# A nanobody against a GIY-YIG domain protein

The starting design is a 125-residue nanobody directed at a GIY-YIG domain-containing protein from Acidobacteria bacterium RIFCSPLOWO2_12_FULL_59_11. Every structure and binding outcome here is a computational prediction, and none is an experimental measurement.

Target sequence: MLTLAKGIGPPSSGIYALYHEEQLVYIGKASKGTTKSKRTLRSRLNEHCTKIDKRQNISCEMMQCRYLVFNSEWWVFAAEYALMAHYRPEWNESGFGSKTPGKGRPGTGRVSRWDDLFPRKP

Starting nanobody: QVQLVESGGGSVQAGGSLRLSCAASGSTSSILVYGWFRQAPGKEREGVAALVVSDGKPYYANSVKGRFTVSLDNAKNTVYLQMNSLKPEDTALYYCAALDASSFLNQLRNRFSYWGQGTQVTVSA

Here is the predicted structure of the unmutated complex.
């Protein structure tokens, strides 16, 4: 298990897991999407590290991660789906990687359960 | 430990059908996804189909959608790949693979946790 840091992970598609206090808290994927930016395990882990370091009561270096590389990006959908259904990690259900547009716009003052646990630094 | 053994490969004329089987044995209760991959000579291995064990949800490569169907017989621990309307470009060594629940805990692995040895499919024009 690796300590989370910027630059961790390869520039490839795959699945990753984040650990906090030795508990699996998040499962995510990196794949080419329909977006304008290329997503890799490295870029996704960097984004999470940056997000976490802006918060109180947690830091990137307090996190651990694991990842599994897939050669074909479309396979990551099946793997992520199956792993999330199996493990039900808490941060996947608490807004850490929230993709719920319309429930609270970014910057509108709406907070997820994750945001309540780890407030932004002053 | 899990062992995967493929069978059902062979030679067929274009437009024909084959059904591949992948018999899984050992500690199979922790398998989350079965997958089918193929590799033609001089090409990279590519994913063909996947099946999520918990609900049977299938995934397919665009090149095989509508022609191939993946399924699982839980009683036999056997995964099938029904291949219809075969084309010469489907000629390849076909592998079965499995993603184990603990496999992503092994961060040095680049692929599924278990792989079969492969079964050859040859499609003549």
């Amino acid at each position: 298990m690796l300590t989370l840091a910027k630059g961790i992970g390869p520039p490839s598609s795959g699945i990753y897991a984040l650990y906090h206090e030795e508990q699996l808290v998040y499962i995510g994927k990196a794949s080419k999407g329909t977006t304008k930016s290329k997503r890799t395990l490295r870029s996704r882990l960097n984004e999470h590290c940056t997000k976490i370091d802006k918060r109180q009561n947690i830091s990137c270096e307090m996190m651990q991660c694991r990842y599994l590389v897939f050669n074909s990006e479309w396979w990551v959908f099946a793997a992520e789906y199956a792993l999330m259904a199996h493990y039900r990690p808490e941060w996947n259900e608490s807004g850490f990687g929230s993709k719920t547009p319309g429930k609270g716009r970014p910057g509108t003052g709406r907070v997820s359960r994750w945001d309540d646990l780890f407030p932004r630094k002053p | 430990q899990v062992q995967l053994v493929e069978s059902g490969g062979g030679s067929v004329q274009a437009g024909g059908s084959l059904r591949l089987s992948c018999a899984a044995s050992g500690s199979t209760s922790s398998i989350l996804v079965y997958g089918w991959f193929r590799q033609a000579p001089g090409k990279e291995r590519e994913g063909v189909a996947a099946l999520v064990v918990s609900d049977g949800k299938p995934y397919y490569a665009n090149s095989v959608k509508g022609r191939f169907t993946v399924s699982l017989d839980n009683a036999k621990n056997t995964v099938y790949l029904q291949m219809n309307s075969l084309k010469p470009e489907d000629t390849a060594l076909y592998y079965c693979a499995a993603l184990d629940a603990s496999s992503f805990l092994n961060q040095l692995r680049n692929r599924f946790s278990y792989w079969g040895q492969g079964t050859q499919v040859t499609v003549s024009a």

Residues are numbered sequentially along each chain, without an antibody numbering scheme. The nanobody lies along a helical target surface running from W74 to Y87. Its framework meets target W74 and W75, CDR2 covers Y81, and CDR1 reaches H86. CDR3 extends onto neighbouring strands bearing target A17, R66 and L68. Each candidate is made from, and compared with, the incumbent, meaning the best design so far.

## The helical face and its borders

The first candidate pairs Y59F with S102G, and predicted binding is essentially unchanged. In CDR2, F59 keeps the tyrosine's contacts with target W74, F77 and A78 and adds Y81, so the hydroxyl appears dispensable. In CDR3, G102 gives up a faint contact with target Y87.

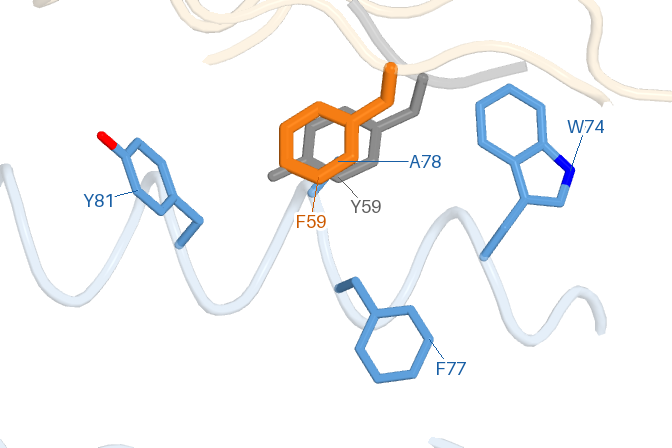
Y59F beside target W74, F77, A78 and Y81, with the old side chain in gray, the new one in orange and target residues in blue. These views use one predicted model apiece and draw its polar contacts as dashes; the text follows the consensus of the predictions, so the two can differ.

Combining Y59F with L105W also leaves predicted binding about level. F59 behaves as before. In CDR3, L105 makes a backbone hydrogen bond to target R66, whereas W105 spreads over I15, Y16, A17, R66 and Y67. Binder F104 loses target A17 and binder Q107 loses R66, so the large ring may simply trade one set of contacts for another.

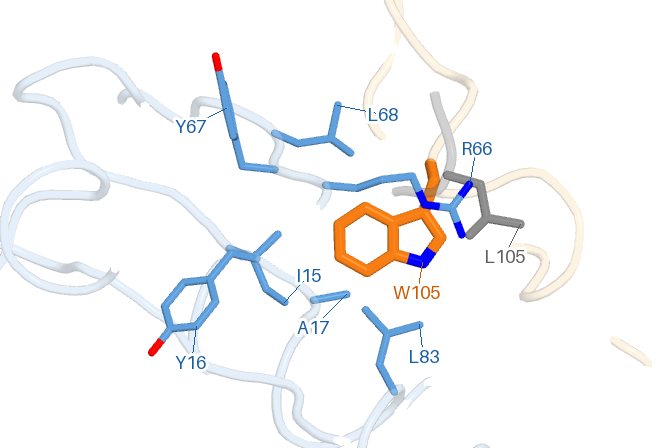
L105W among target I15, Y16, A17, R66 and Y67.

With V52W and N106Y, the nanobody is predicted to bind far more weakly. In the incumbent, V52 of CDR2 rests on target Y81 and A82, while N106 of CDR3 grazes R66. The candidate cannot be placed reliably on the target. Crowding by tryptophan is plausible, but either edit could be responsible.

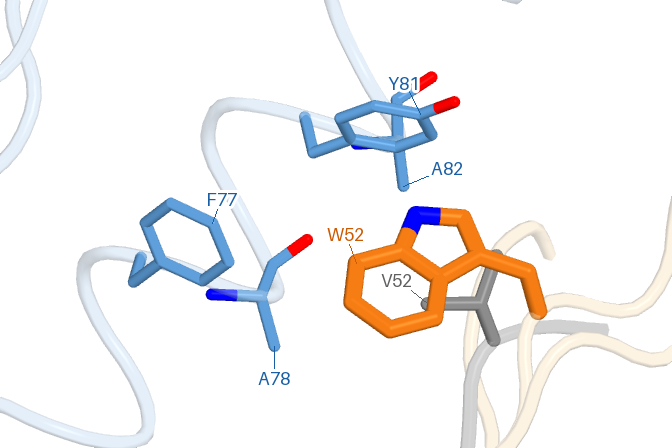
V52W with target F77, A78, Y81 and A82.

V52Y alone makes little difference to predicted binding. The tyrosine retains target Y81 and A82 and adds A78, and the nanobody shifts. Binder F37, A97 and L99 gain nonpolar contacts, but binder D55 loses its hydrogen bond to target Y81, and A50 and K57 lose contacts too. These changes may cancel.

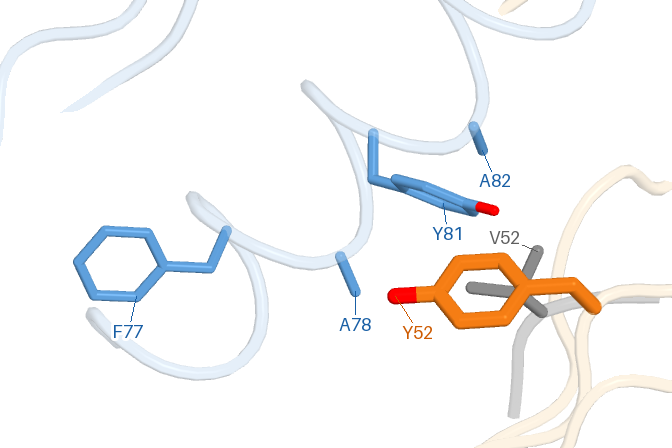
V52Y near target F77, A78, Y81 and A82.

The CDR3 edits R111Y and F112Y yield a candidate predicted to bind about as tightly as the incumbent. Y111 drops the arginine's marginal contacts, and Y112 only brushes target L68, where phenylalanine lay against F70 and W75. The contacts do not explain why this loss is tolerated.

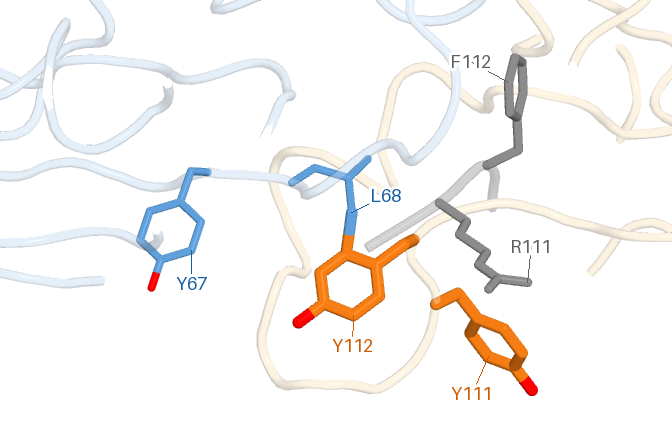
R111Y and F112Y near target Y67 and L68, with the old binder superimposed on the new pose.

For V52L, predicted binding is weaker. Leucine reaches target A78 and Y81 but leaves A82, and binder D55 and K57 again lose hold of Y81. Tyrosine gives up those same Y81 contacts without penalty, perhaps because it keeps A82 and brings gains elsewhere.

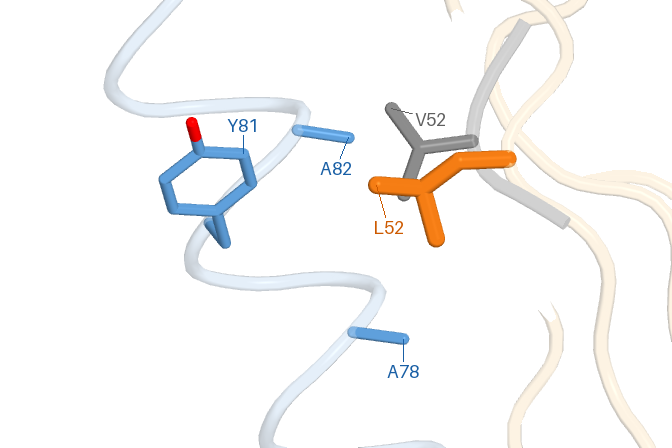
V52L against target A78, Y81 and A82.

Q107G with N110D has no appreciable effect on predicted binding. Glycine reduces the glutamine's contact with target R66 to a light touch, and D110 loses an already tenuous contact with L68. Both CDR3 side chains seem peripheral.

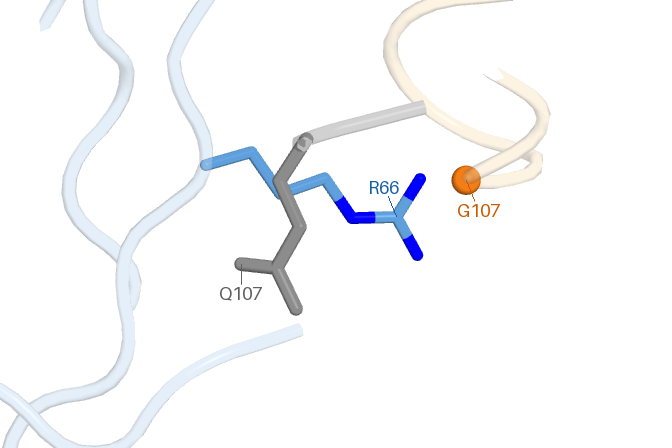
Q107G beside target R66, with the old binder superimposed on the new pose.

After G35Q in CDR1, predicted binding holds steady. Glutamine lies against target W75, which glycine scarcely reaches. There is evidently room for a side chain, but this partly polar one brings no clear benefit, and the starting design remains the incumbent.

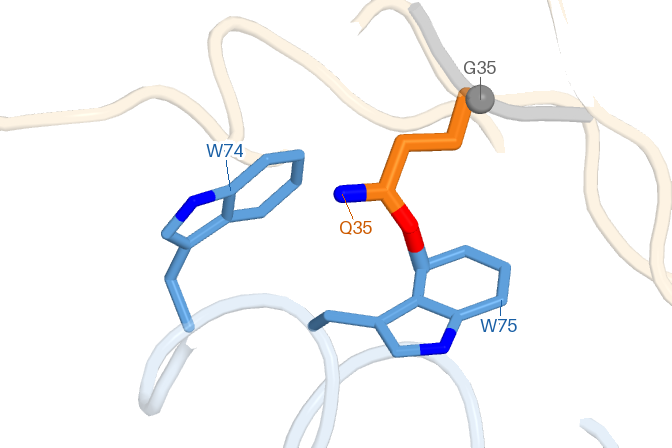
G35Q next to target W74 and W75.

## CDR3 between helix and strands

The candidate bearing F104Y and L105N is predicted to bind more weakly. F104 sits among the nonpolar target residues A17, L68 and L83, whereas Y104 keeps only L83 of these and adds Y87. N105 loses the backbone hydrogen bond to target R66. Both edits bring polar groups to a hydrophobic patch, a likely cost that cannot be assigned to either alone.

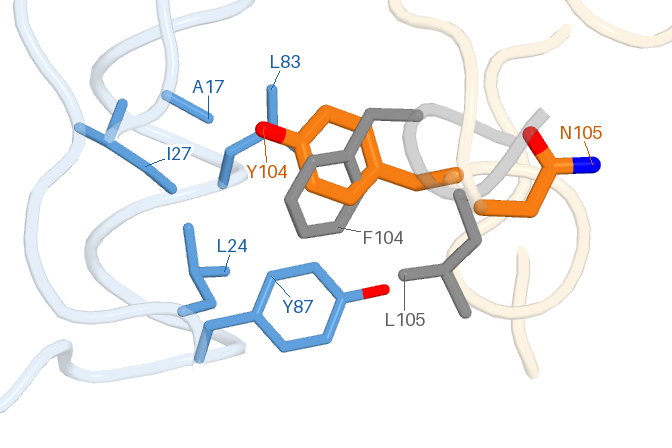
F104Y and L105N near target A17, L24, I27, L83 and Y87, with the old binder superimposed on the new pose.

With L105I, predicted binding is stronger, and this candidate becomes the incumbent. Isoleucine nestles against target L24, L83 and Y87, and its backbone bonds to Y19 instead of R66. Binder F104 takes over the backbone bond to target R66 and gains Y67, while binder A101 releases target H86 and Y87. Branching closer to the backbone probably seats the loop better between helix and strands.

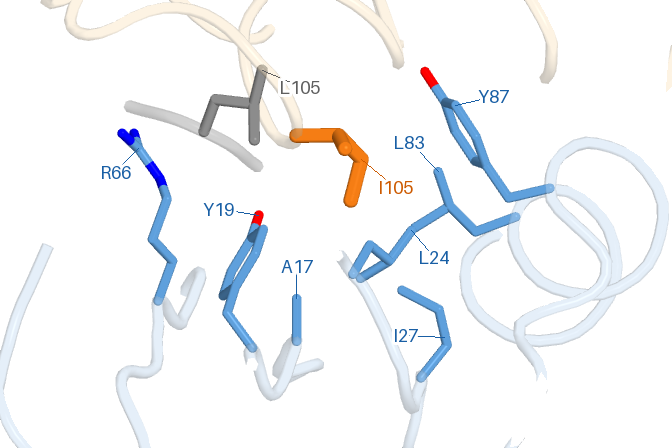
L105I among target Y19, L24, R66, L83 and Y87.

I105P together with Q107G makes predicted binding weaker. The pose shifts, and P105 bonds through its backbone to target R66, giving up Y19, L24, L83 and Y87. Binder F104 loses its own bond to R66, and position 107 remains marginal. Proline, which is rigid and lacks a backbone NH, is the likelier cause, since Q107G is tolerated in an earlier pairing.

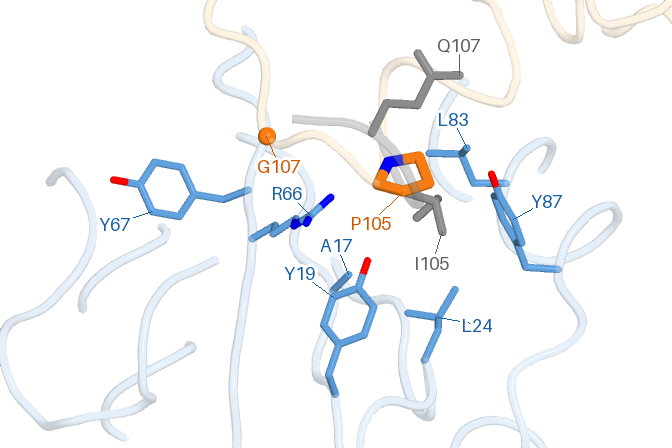
I105P and Q107G with target Y19, L24, R66, Y67, L83 and Y87.

## Contacts around target Y81, L83 and H86

Adding V52Y and A101L gives a nanobody predicted to bind more tightly, and both edits are carried forward. Y52 again adds target A78 to Y81 and A82. In CDR3, leucine keeps alanine's contact with target L83 and extends to A79, plausibly filling nonpolar space. Binder S54 also gains a hydrogen bond to target H86. V52Y alone is neutral in the starting design, which hints at a role for L101 without isolating it.

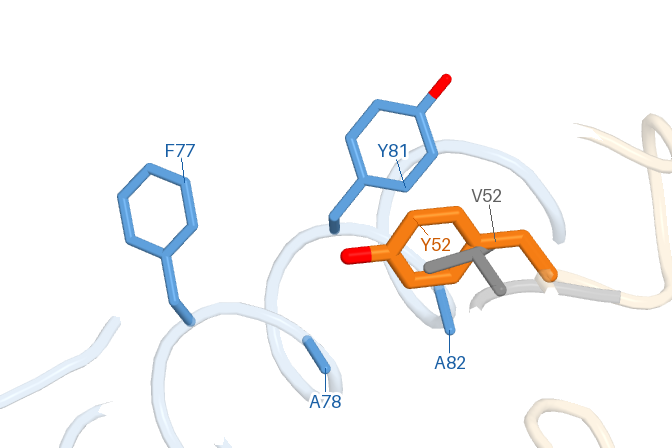
V52Y over target F77, A78, Y81 and A82.

When L32F is combined with D55K, predicted binding is much weaker. The CDR1 phenylalanine extends beyond leucine's contact with target H86 to L83 and Y87, but K55 loses aspartate's hydrogen bond to Y81. Binder S54 and S102 also lose their bonds to target H86 and Y87. The larger ring may disturb these polar contacts, and lysine cannot replace aspartate as an acceptor.

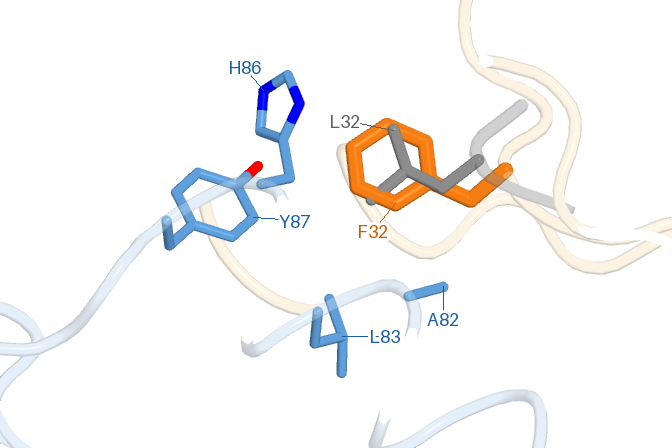
L32F beside target A82, L83, H86 and Y87.

S54T and S102R together make predicted binding stronger, producing a new incumbent. In CDR2, threonine preserves serine's hydrogen bond to target H86 and adds close contact, presumably through its methyl group. R102 exchanges a hydrogen bond to target Y87 for contact with H86. Fuller coverage of this histidine may explain the pair's gain.

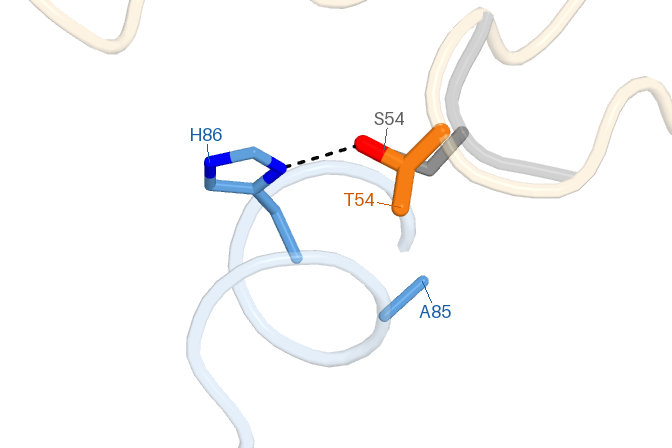
S54T next to target A85 and H86.

A candidate with D55G and F104V is predicted to bind far more weakly. Glycine removes the hydrogen bond to target Y81. F104 spans target I15, A17, R66, Y67, L68 and L83, whereas valine reaches only the last two and loses the backbone bond to R66. Binder T54 also stops bonding to target H86. An underfilled hydrophobic patch and the missing bonds could both contribute.

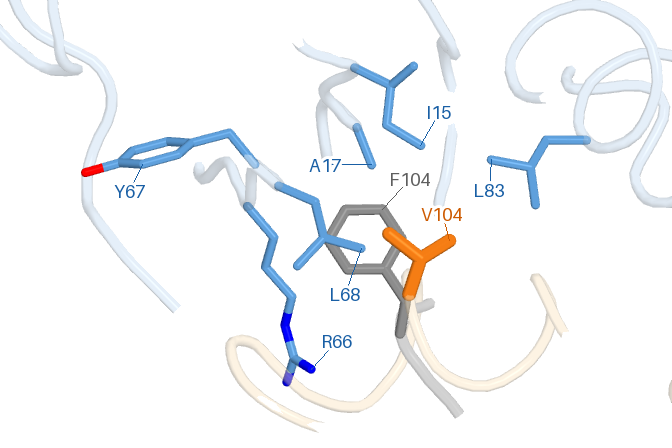
F104V among target I15, A17, R66, Y67, L68 and L83.

Y52M with Q107D leaves predicted binding much the same, so the incumbent stays. Methionine keeps target A78 and Y81 but loses A82. Where glutamine rests on target M1 and R66, aspartate forms a hydrogen bond to the M1 backbone and a salt bridge with R66. These may offset a loss at position 52, or neither edit may matter much.

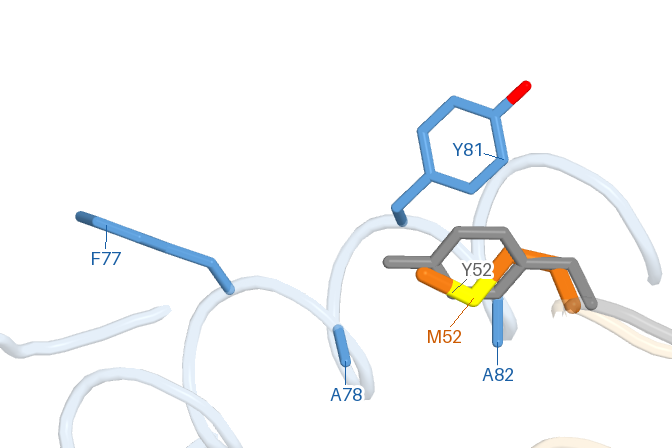
Y52M near target F77, A78, Y81 and A82.

## The assembled interface

The best design carries V52Y, S54T, A101L, S102R and L105I. It is predicted to bind far more tightly than the starting nanobody, and its interface is modelled with confidence.

Final nanobody: QVQLVESGGGSVQAGGSLRLSCAASGSTSSILVYGWFRQAPGKEREGVAALYVTDGKPYYANSVKGRFTVSLDNAKNTVYLQMNSLKPEDTALYYCAALDLRSFINQLRNRFSYWGQGTQVTVSA

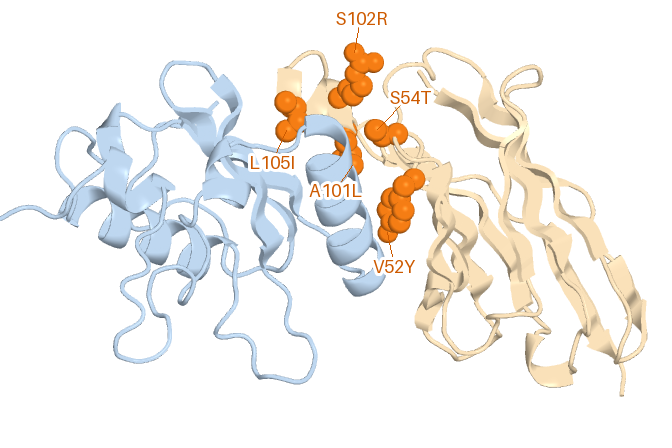
The final complex, with the target in pale blue, the binder in pale orange and side chains that differ from the start as orange spheres.

The predictions favor a hydrophobic CDR3 lodged between the target's helical face and strands. Phenylalanine at binder position 104 and isoleucine at 105 fill this patch and make backbone bonds to target R66 and Y19, with L105I the only edit to improve predicted binding on its own. Binder L99 and L101 continue the nonpolar surface over target A79, while F37 and an aromatic residue at 59 cover target W74.

Further along the helical face, the favored design places tyrosine at binder position 52 across target A78, Y81 and A82, with aspartate at 55 bonding to Y81. Threonine at 54 and arginine at 102 flank target H86. Binder positions 35, 107 and 110 to 112 appear tolerant of the edits tried.

The predictions argue against leucine at binder position 52. On evidence from paired edits only, they also disfavor valine or tyrosine at 104, asparagine or proline at 105, replacing D55, and the bulkier L32F, V52W and N106Y.